Engineer: The target is a type II toxin-antitoxin system HicB family antitoxin from Bacillota, possibly a single domain of it.

Target sequence: MKKADRYFYPAVFTYESGQEIAVDFPDLKCATSGVNDDDAFLSARELLGCVLYGLEEDGEDIPAPTPLSQVKAQPNERAVLVDVYMPSIRQANINRSVNRTVTLPAWLNAAALEHGINFSQVLQDALKSQLHIG

Starting binder, a 70-residue minibinder: MSRERARQIFEFQFKYSKQEEPLQIYQVRYLARRLGKDYTSKELRELFKKYEGYDGKISYEVFEKALFEN

The predicted pose of the binder on its target:
């Protein structure tokens, strides 16, 4: 799969009385909403980035975008072209930290605390060593 | 995040995306993210395997169990 720096996909914004503005990406089969035009557009960009990143990381084929001119829209709908810049999204996900709960013998935990050991750093260093990374 | 909001988001996805079941993992990741749950695809696959209600379809019940009963 070839990764691109920027993707452009059409979205369909649906306007219904008493409802948030719905946003649907026909090529990705995902939907979101917003309370007004600005919010709906920003939500659309977040959806697009999240979905495309997930497809990239899973090694899945990314569906080709339908040309905006070919997207069907009813009178209460608007076809809108939405883009996303992928390098920023990829970097944010690489920098994500996760929590992991571990159990230690009580004597070891006490000794480590007494010596001011940074548990997270030691664990990261040990894992990188075992994985032969940096 | 409330169970009512999760139901609204799940139903919204099916209504507006014209989604056929089952949902794919990338779709579930986004729905979970809207609920404040930032999972990887691997985490989601493991999470769904734990629930007896999971039968290859992602209904509201399976979605709710996976996200709120961990």
């Amino acid at each position: 799969m070839k990764k691109a720096d920027r993707y452009f996909y059409p979205a369909v914004f649906t306007y219904e009385s008493g409802q948030e503005i719905a946003v649907d990406f026909p090529d990705l089969k995902c939907a979101t909403s917003g309370v007004n035009d600005d919010d709906a557009f920003l939500s659309a960009r977040e959806l697009l980035g999240c979905v495309l990143y997930g497809l990239e990381e899973d090694g899945e084929d990314i569906p080709a975008p339908t040309p905006l001119s070919q997207v069907k829209a009813q009178p209460n709908e608007r076809a809108v072209l939405v883009d996303v810049y992928m390098p920023s999204i990829r970097q944010a996900n690489i920098n994500r930290s996760v929590n992991r709960t571990v159990t230690l013998p009580a004597w070891l935990n006490a000794a480590a605390l007494e010596h001011g050991i940074n548990f997270s750093q030691v664990l990261q260093d040990a894992l990188k060593s075992q994985l032969h990374i940096g | 995040m409330s169970r009512e909001r999760a139901r609204q988001i799940f139903e919204f996805q099916f209504k507006y995306s014209k989604q056929e079941e089952p949902l794919q993992i990338y779709q579930v990741r986004y729905l979970a993210r809207r609920l404040g749950k930032d999972y990887t695809s691997k985490e989601l696959r493991e999470l769904f395997k734990k629930y007896e209600g999971y039968d290859g379809k992602i209904s509201y019940e399976v979605f709710e169990k996976a996200l709120f009963e961990n």

Every structure and every change in binding discussed here is the output of a computational model, not an experimental observation. The parent is always the best design so far. The first mutant puts arginine in place of Gln13, on the binder's helix 1. How does it fare?

Analyst: It is predicted to be highly damaging, so the parent stays. In the parent, the Gln13 side chain hydrogen-bonds to the backbone of the target's Lys29 and Ala31 and packs against Cys30. The model finds no trustworthy arrangement for the arginine version, so its new contacts are unknown. One inference is that a longer, charged side chain cannot simply replace glutamine in this setting.

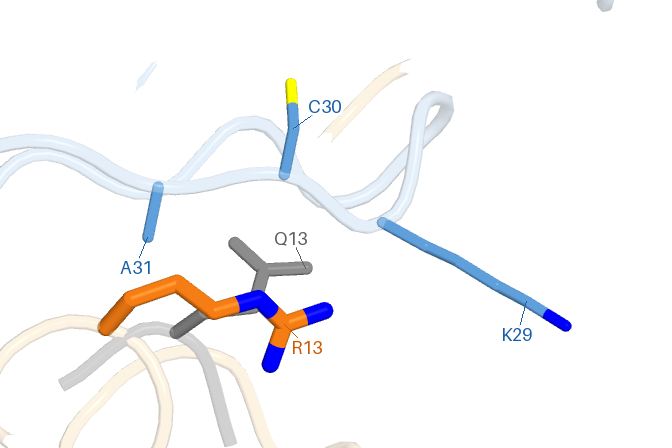
Arginine in place of Gln13, near the target's Lys29, Cys30 and Ala31, with the old side chain gray, the new one orange and the target blue. Here and below, any dashes link polar atoms that lie close in one sampled model; the description keeps to bonds found in a majority of the models.

Engineer: The next mutant has two edits: phenylalanine in place of Ser17 on helix 1, and asparagine in place of Asp38 in a loop.

Analyst: Together they are expected to reduce affinity, and neither is kept. Ser17 is a small residue resting against the target's Lys29 and Cys30, while Asp38 only grazes Arg96. No reliable pose comes back for the mutant. Phenylalanine is far bulkier than serine, so crowding is a plausible cause, but this pair cannot separate the two edits.

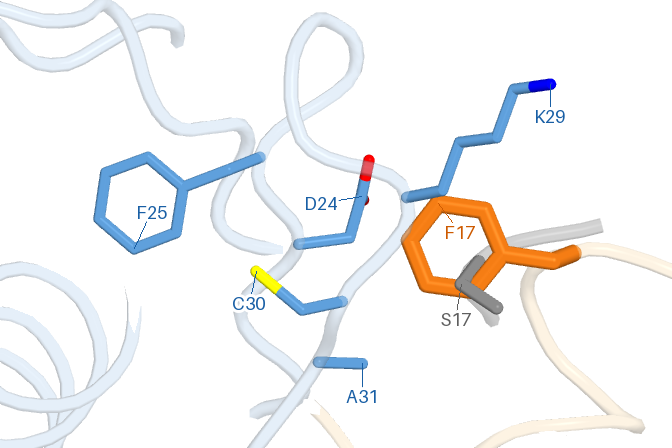
Phenylalanine in place of Ser17, near the target's Asp24, Phe25, Lys29, Cys30 and Ala31.

Engineer: What about asparagine in place of Asp38 by itself?

Analyst: That mutant is superior by the score and becomes the parent. It also shifts suspicion for the previous result onto the phenylalanine. The contacts do not explain the gain: residue 38 has only a marginal touch on the target's Arg96 before and after, and giving up a negative charge beside an arginine would not normally help. Elsewhere, Gln13 now packs on Ala31 and Gln19 on Lys29, while Gln13 loses its hydrogen bond to the Lys29 backbone.

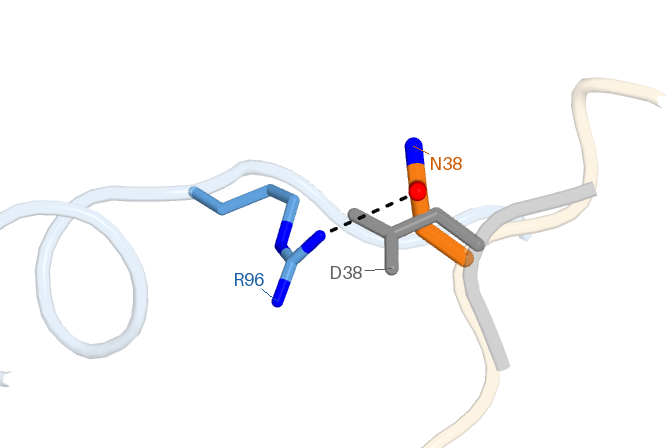
Asparagine in place of Asp38, near the target's Arg96.

Engineer: Now four edits at once: leucine in place of Lys15, valine in place of Gln19, lysine in place of Arg34, and glutamate in place of Ser41.

Analyst: The set is predicted to be severely damaging, and the parent is unchanged. In that parent, Lys15 has no steady contact with the target. The Gln19 side chain hydrogen-bonds to the backbone of Lys29, Arg34 lies at the edge of Ala31, Thr32 and Ser33, and Ser41 hydrogen-bonds to Asp58. The mutant yields no dependable pose. Glutamate at 41 would bring a negative charge towards the acidic Asp58, a likely source of repulsion, though the other three edits may contribute.

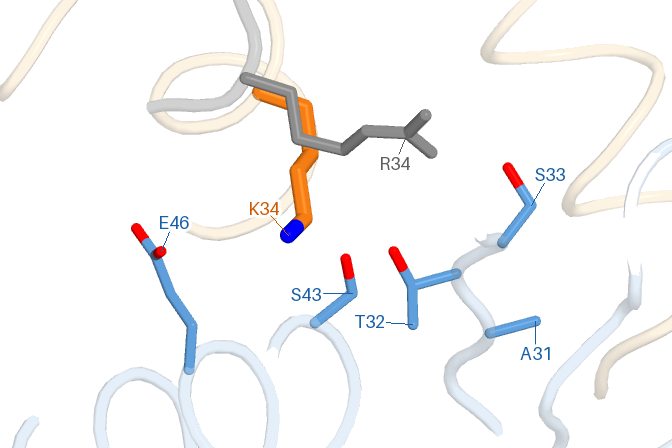
Lysine in place of Arg34, laid onto the earlier design's pose, near the target's Ala31, Thr32, Ser33, Ser43 and Glu46.

Engineer: Next, phenylalanine in place of Tyr30, leucine in place of Ala32, and aspartate in place of Asn38.

Analyst: By the score this mutant is far inferior, and nothing carries over. Tyr30, on helix 2, hydrogen-bonds to the target's Thr32 and packs on Thr32, Leu47 and Cys50. Phenylalanine keeps the aromatic ring but lacks the hydroxyl, so losing that polar contact may matter. Ala32 touches nothing steadily, and Asn38 only skims Arg96. With no credible pose for the mutant, the three effects stay entangled.

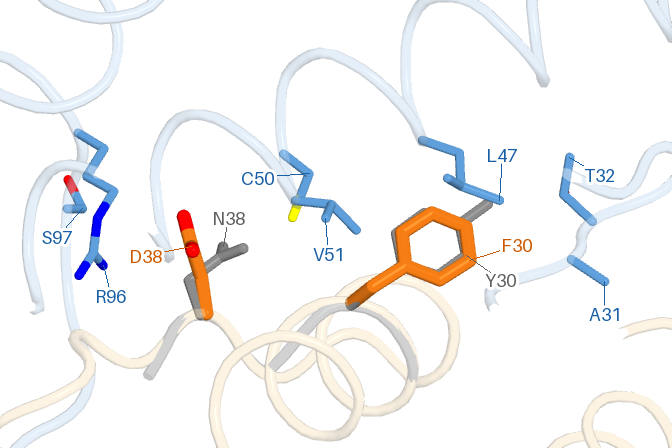
Phenylalanine in place of Tyr30 and aspartate in place of Asn38, near the target's Ala31, Thr32, Leu47, Cys50, Val51, Arg96 and Ser97.

Engineer: Then glutamate in place of Gln19, together with histidine in place of Tyr30?

Analyst: Reduced affinity is expected, so the parent holds. Yet His30 looks well placed: it hydrogen-bonds to the target's Thr32, Ser43 and Glu46 and packs on all three, plus Leu47 and Cys50. Glu19, by contrast, loses the hydrogen bond to the Lys29 backbone and hardly meets that residue. Binder residues Arg5 and Arg34 gain salt bridges with Glu20, while Phe12 comes off Ala31 and Thr32, and Ser17 off Lys29. These mixed changes do not say which edit is at fault.

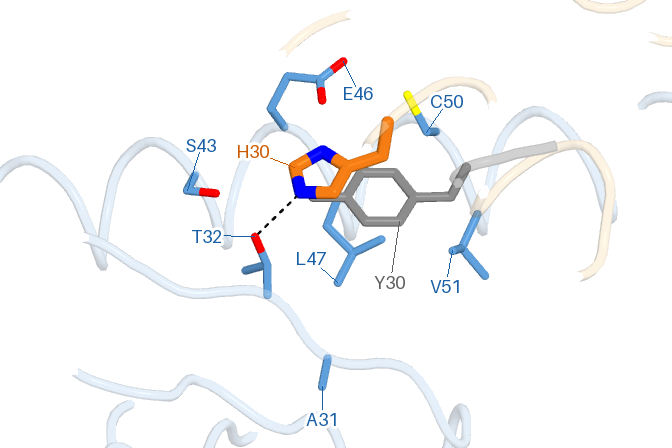
Histidine in place of Tyr30, near the target's Ala31, Thr32, Ser43, Glu46, Leu47, Cys50 and Val51.

Engineer: Histidine in place of Tyr30 again, this time with valine in place of Ile58.

Analyst: This one is inferior by the score as well, and is dropped. His30 now hydrogen-bonds to the backbone of Ala31 and still packs on Leu47 and Cys50, but it has lost Thr32 altogether. That lost contact may be part of the cost. Residue 58 has no steady target contact as either isoleucine or valine, so the contacts give it no visible role.

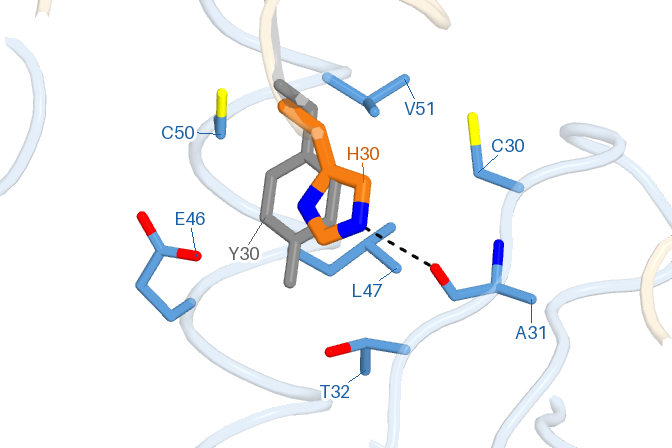
Histidine in place of Tyr30, near the target's Cys30, Ala31, Thr32, Glu46, Leu47, Cys50 and Val51.

Engineer: And histidine in place of Tyr30 with no other edit?

Analyst: Alone, it is predicted to be strongly damaging, and the parent keeps Tyr30. No pose is firm enough to read, so there are no contacts to explain the drop. The comparison still isolates the edit: in this parent, histidine is a poor substitute for tyrosine.

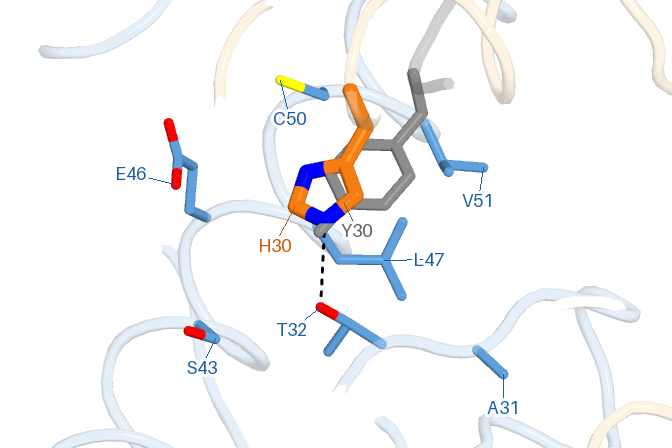
Histidine in place of Tyr30, near the target's Ala31, Thr32, Ser43, Glu46, Leu47, Cys50 and Val51.

Engineer: The next mutant combines glycine in place of Pro22, valine in place of Gln27, and histidine in place of Tyr30.

Analyst: The combination is predicted to be advantageous, and all three edits enter the parent. His30 hydrogen-bonds to the target's Thr32 and Glu46 and packs on Thr32, Ser43, Glu46, Leu47 and Cys50. At 27, on helix 2, a glutamine that hydrogen-bonded to the Lys29 backbone gives way to a valine packed on Leu47, a sensible nonpolar match. Residue 22 has no steady contact in either form. Since histidine alone fails, the gain depends on its company, but whether glycine, valine or both are needed is unresolved.

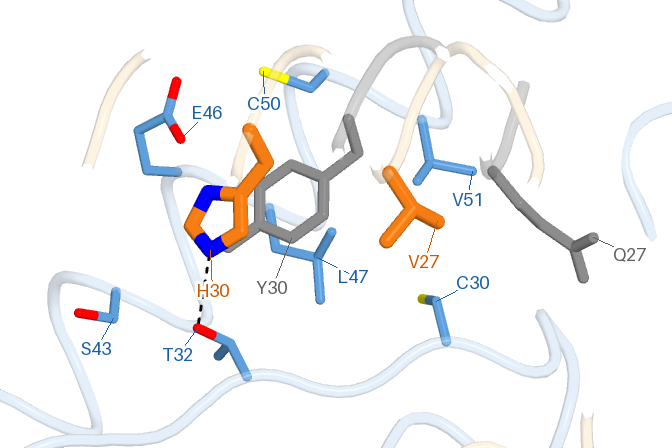
Histidine in place of Tyr30 and valine in place of Gln27, near the target's Cys30, Thr32, Ser43, Glu46, Leu47, Cys50 and Val51.

Engineer: Valine in place of Gln19, plus lysine in place of Arg29 on helix 2?

Analyst: The pair is predicted to be tolerated, with affinity about the same, so the parent stays as it is. Val19 gives up the hydrogen bond to the backbone of the target's Lys29 but packs on that residue instead. The binder's own new lysine at 29 repeats what arginine did, packing on Cys50 and hydrogen-bonding to Asn93. Both are long and positively charged, which probably makes the swap mild.

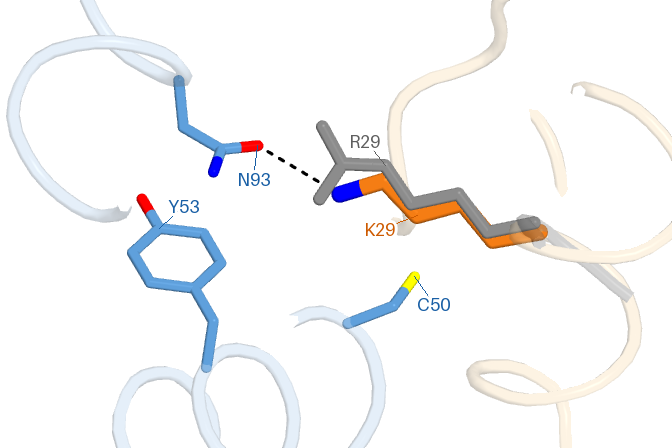
Lysine in place of Arg29, near the target's Cys50, Tyr53 and Asn93.

Engineer: Now glutamate in place of Gln19 and serine in place of Tyr39.

Analyst: They are expected to reduce affinity, and neither is adopted. Glu19 loses the hydrogen bond to the Lys29 backbone and scarcely reaches that residue. Tyr39, in a loop, had only a glancing contact with Arg96, and Ser39 has none. Binder residue Gln24 even gains hydrogen bonds to the backbone of Leu28 and Lys29. Valine at 19 lost the same hydrogen bond without a penalty, so that loss alone is not a sufficient explanation.

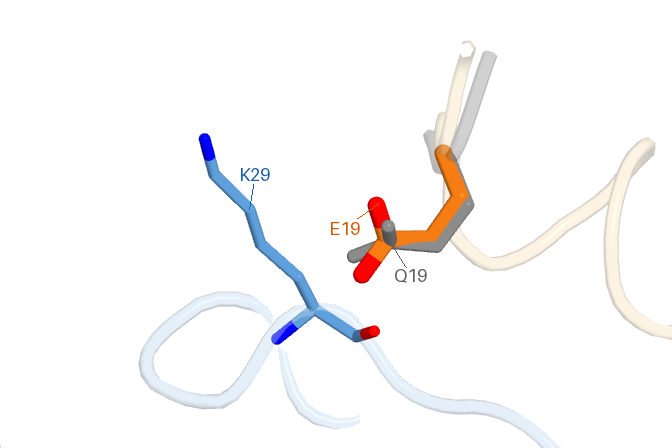
Glutamate in place of Gln19, near the target's Lys29.

Engineer: Lysine in place of Gln13, isoleucine in place of Val27, and methionine in place of Tyr39.

Analyst: This mutant is far inferior by the score, and the parent is retained. There, the Gln13 side chain hydrogen-bonds to the backbone of Ala31 and packs on it, Val27 packs on Leu47, and Tyr39 makes slight contact with Arg96. The model offers no usable pose for the triple mutant, so the blame cannot be divided.

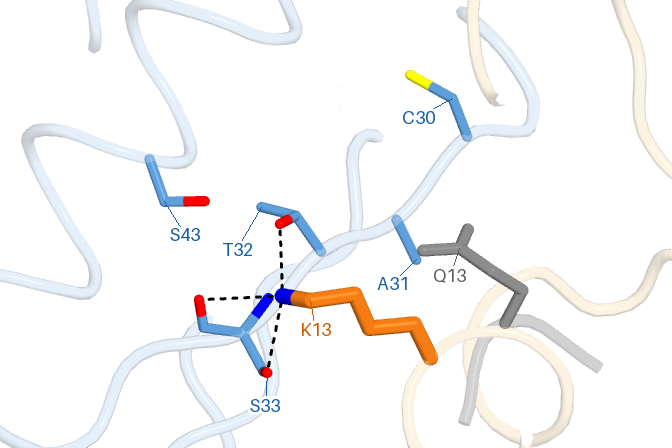
Lysine in place of Gln13, near the target's Cys30, Ala31, Thr32, Ser33 and Ser43.

Engineer: Proline in place of Arg33 on helix 2, with tyrosine in place of Glu43 on helix 3?

Analyst: Predicted to be damaging; the parent stands. Arg33 forms a salt bridge with the target's Glu46, and Glu43 forms one with Arg96. Pro33 and Tyr43 have no steady target contact, so two charge pairings vanish together, which probably accounts for much of the loss. The split between them is unknown.

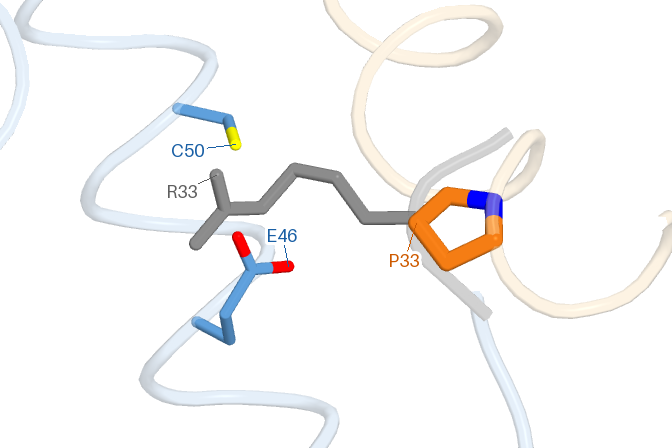
Proline in place of Arg33, near the target's Glu46 and Cys50.

Engineer: Aspartate in place of Asn38, and serine in place of Asp55, both in loops.

Analyst: This mutant is superior by the score, and both edits are carried forward. The binder's backbone at 38 hydrogen-bonds to Arg96 before and after, but Asp38 adds a salt bridge to it. Opposite charges offer a natural reason for the gain, although asparagine was favored here in the starting design, so the preference seems to depend on the surroundings. Residue 55 has no steady contact either way, and its share is unknown.

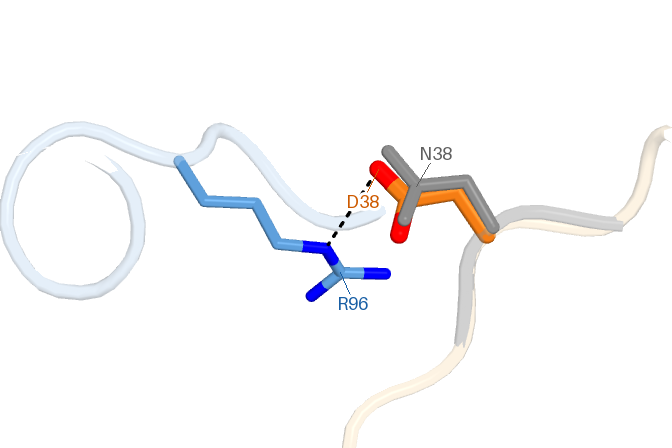
Aspartate in place of Asn38, near the target's Arg96.

Engineer: Four edits: alanine in place of Ile9, arginine in place of Gln13, isoleucine in place of Leu31, and asparagine in place of Ser41.

Analyst: Together they are expected to enhance affinity, and all four join the parent. Arg13 still packs on Ala31 and Thr32 but trades its hydrogen bond to the Ala31 backbone for one to Thr32. Asn41 gains a hydrogen bond to Glu57, a reasonable pairing of polar groups. Arg34 picks up a salt bridge with Asp39 and a hydrogen bond to Ser43. Residues 9 and 31 have no steady target contact. Arginine at 13 was highly unfavorable in the starting design, so its success here belongs to the whole set.

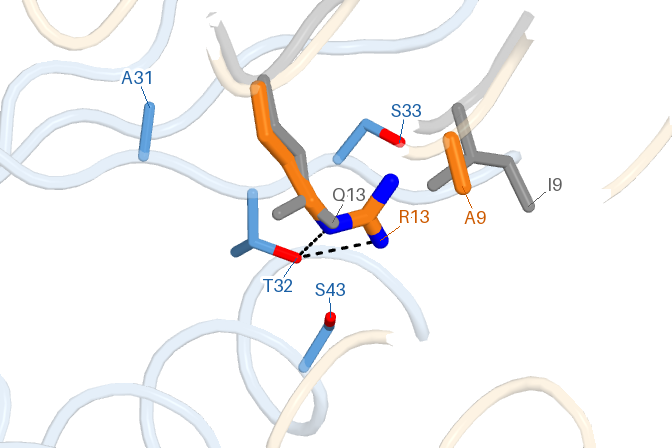
Arginine in place of Gln13 and alanine in place of Ile9, near the target's Ala31, Thr32, Ser33 and Ser43.

Engineer: Serine in place of Arg13, glycine in place of Tyr16, valine in place of Arg29, and glutamine in place of Asn41.

Analyst: The set is predicted to be damaging and is rejected. Tyr16, on helix 1, packs on Thr14 and Ala22 and hydrogen-bonds to the target's Gln19; glycine, with no side chain to speak of, leaves only faint contact with Asp24 and Ala31. That is a likely cost, but not the only change. Ser13 hydrogen-bonds to the Ala31 backbone, Val29 loses the hydrogen bond to Asn93, and Gln41 switches from Glu57 to Asp58.

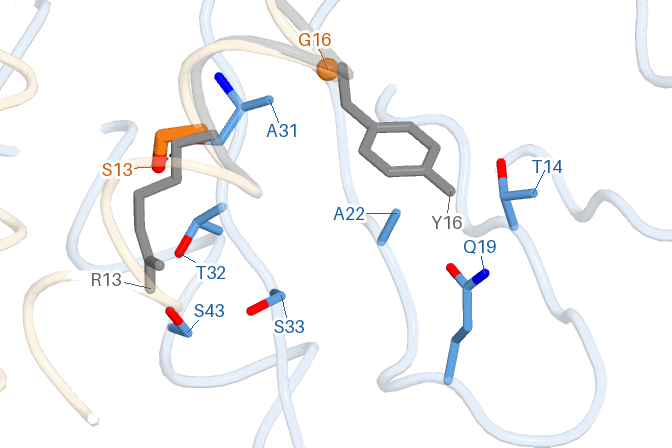
Glycine in place of Tyr16 and serine in place of Arg13, near the target's Thr14, Gln19, Ala22, Ala31, Thr32, Ser33 and Ser43.

Engineer: Valine in place of Tyr16, with alanine in place of Arg45 on helix 3?

Analyst: Affinity is expected to fall, and the parent remains. Val16 packs on Ala22 and Ala31 but loses Thr14 and the hydrogen bond to Gln19. Ala45 cannot keep Arg45's salt bridge with Asp58. Valine's smaller, nonpolar side chain and the missing charge both plausibly hurt, in unknown proportion.

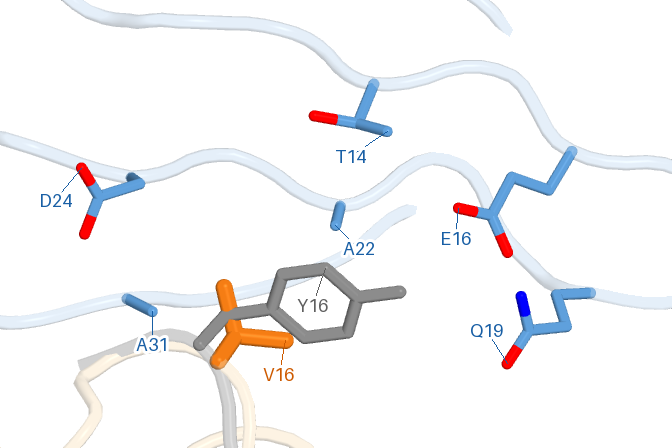
Valine in place of Tyr16, near the target's Thr14, Glu16, Gln19, Ala22, Asp24 and Ala31.

Engineer: So which design is best overall?

Analyst: The mutant that brought in Ala9, Arg13, Ile31 and Asn41, on top of Gly22, Val27, His30 and Ser55, with Asp38 restored. It is predicted to bind far better than the start.

Final sequence: MSRERARQAFEFRFKYSKQEEGLQIYVVRHIARRLGKDYTNKELRELFKKYEGYSGKISYEVFEKALFEN

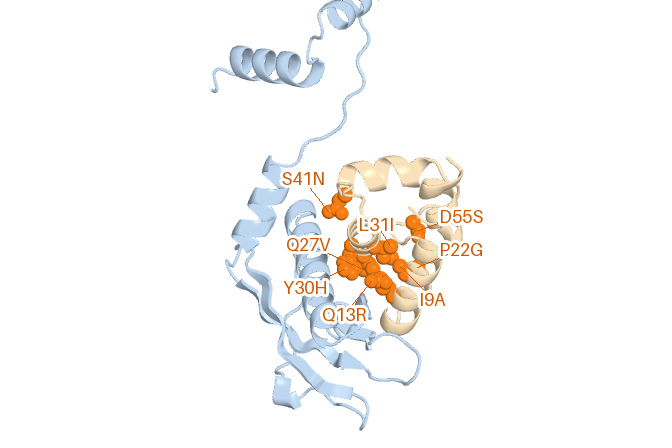
The whole final complex, with the target pale blue, the binder pale orange and the side chains that differ from the start shown as orange spheres.

Engineer: What does this target want from a binder?

Analyst: The predictions favor a polar aromatic at 30, facing Thr32, Ser43, Glu46, Leu47 and Cys50. Tyrosine suits the early design; histidine pays off only alongside Gly22 and Val27. They also favor charges that match the target's: Arg33 to Glu46, Arg45 to Asp58, and Glu43 to Arg96. Each was lost only together with another edit, so their separate worth is uncertain. At 38, aspartate and asparagine each helped in a different parent.

On helix 1, keep Tyr16 against Thr14 and Ala22, and a small residue at 17. Arginine at 13 works in the final setting but not in the first. Valine at 27 suits Leu47, and a long, positive side chain at 29 looks safe.

Be wary of glutamate at 19, present in two weaker mutants, and of glutamate at 41, close to Asp58. Above all, retest an edit when its surroundings change: positions 13, 30 and 38 all gave different answers in different parents.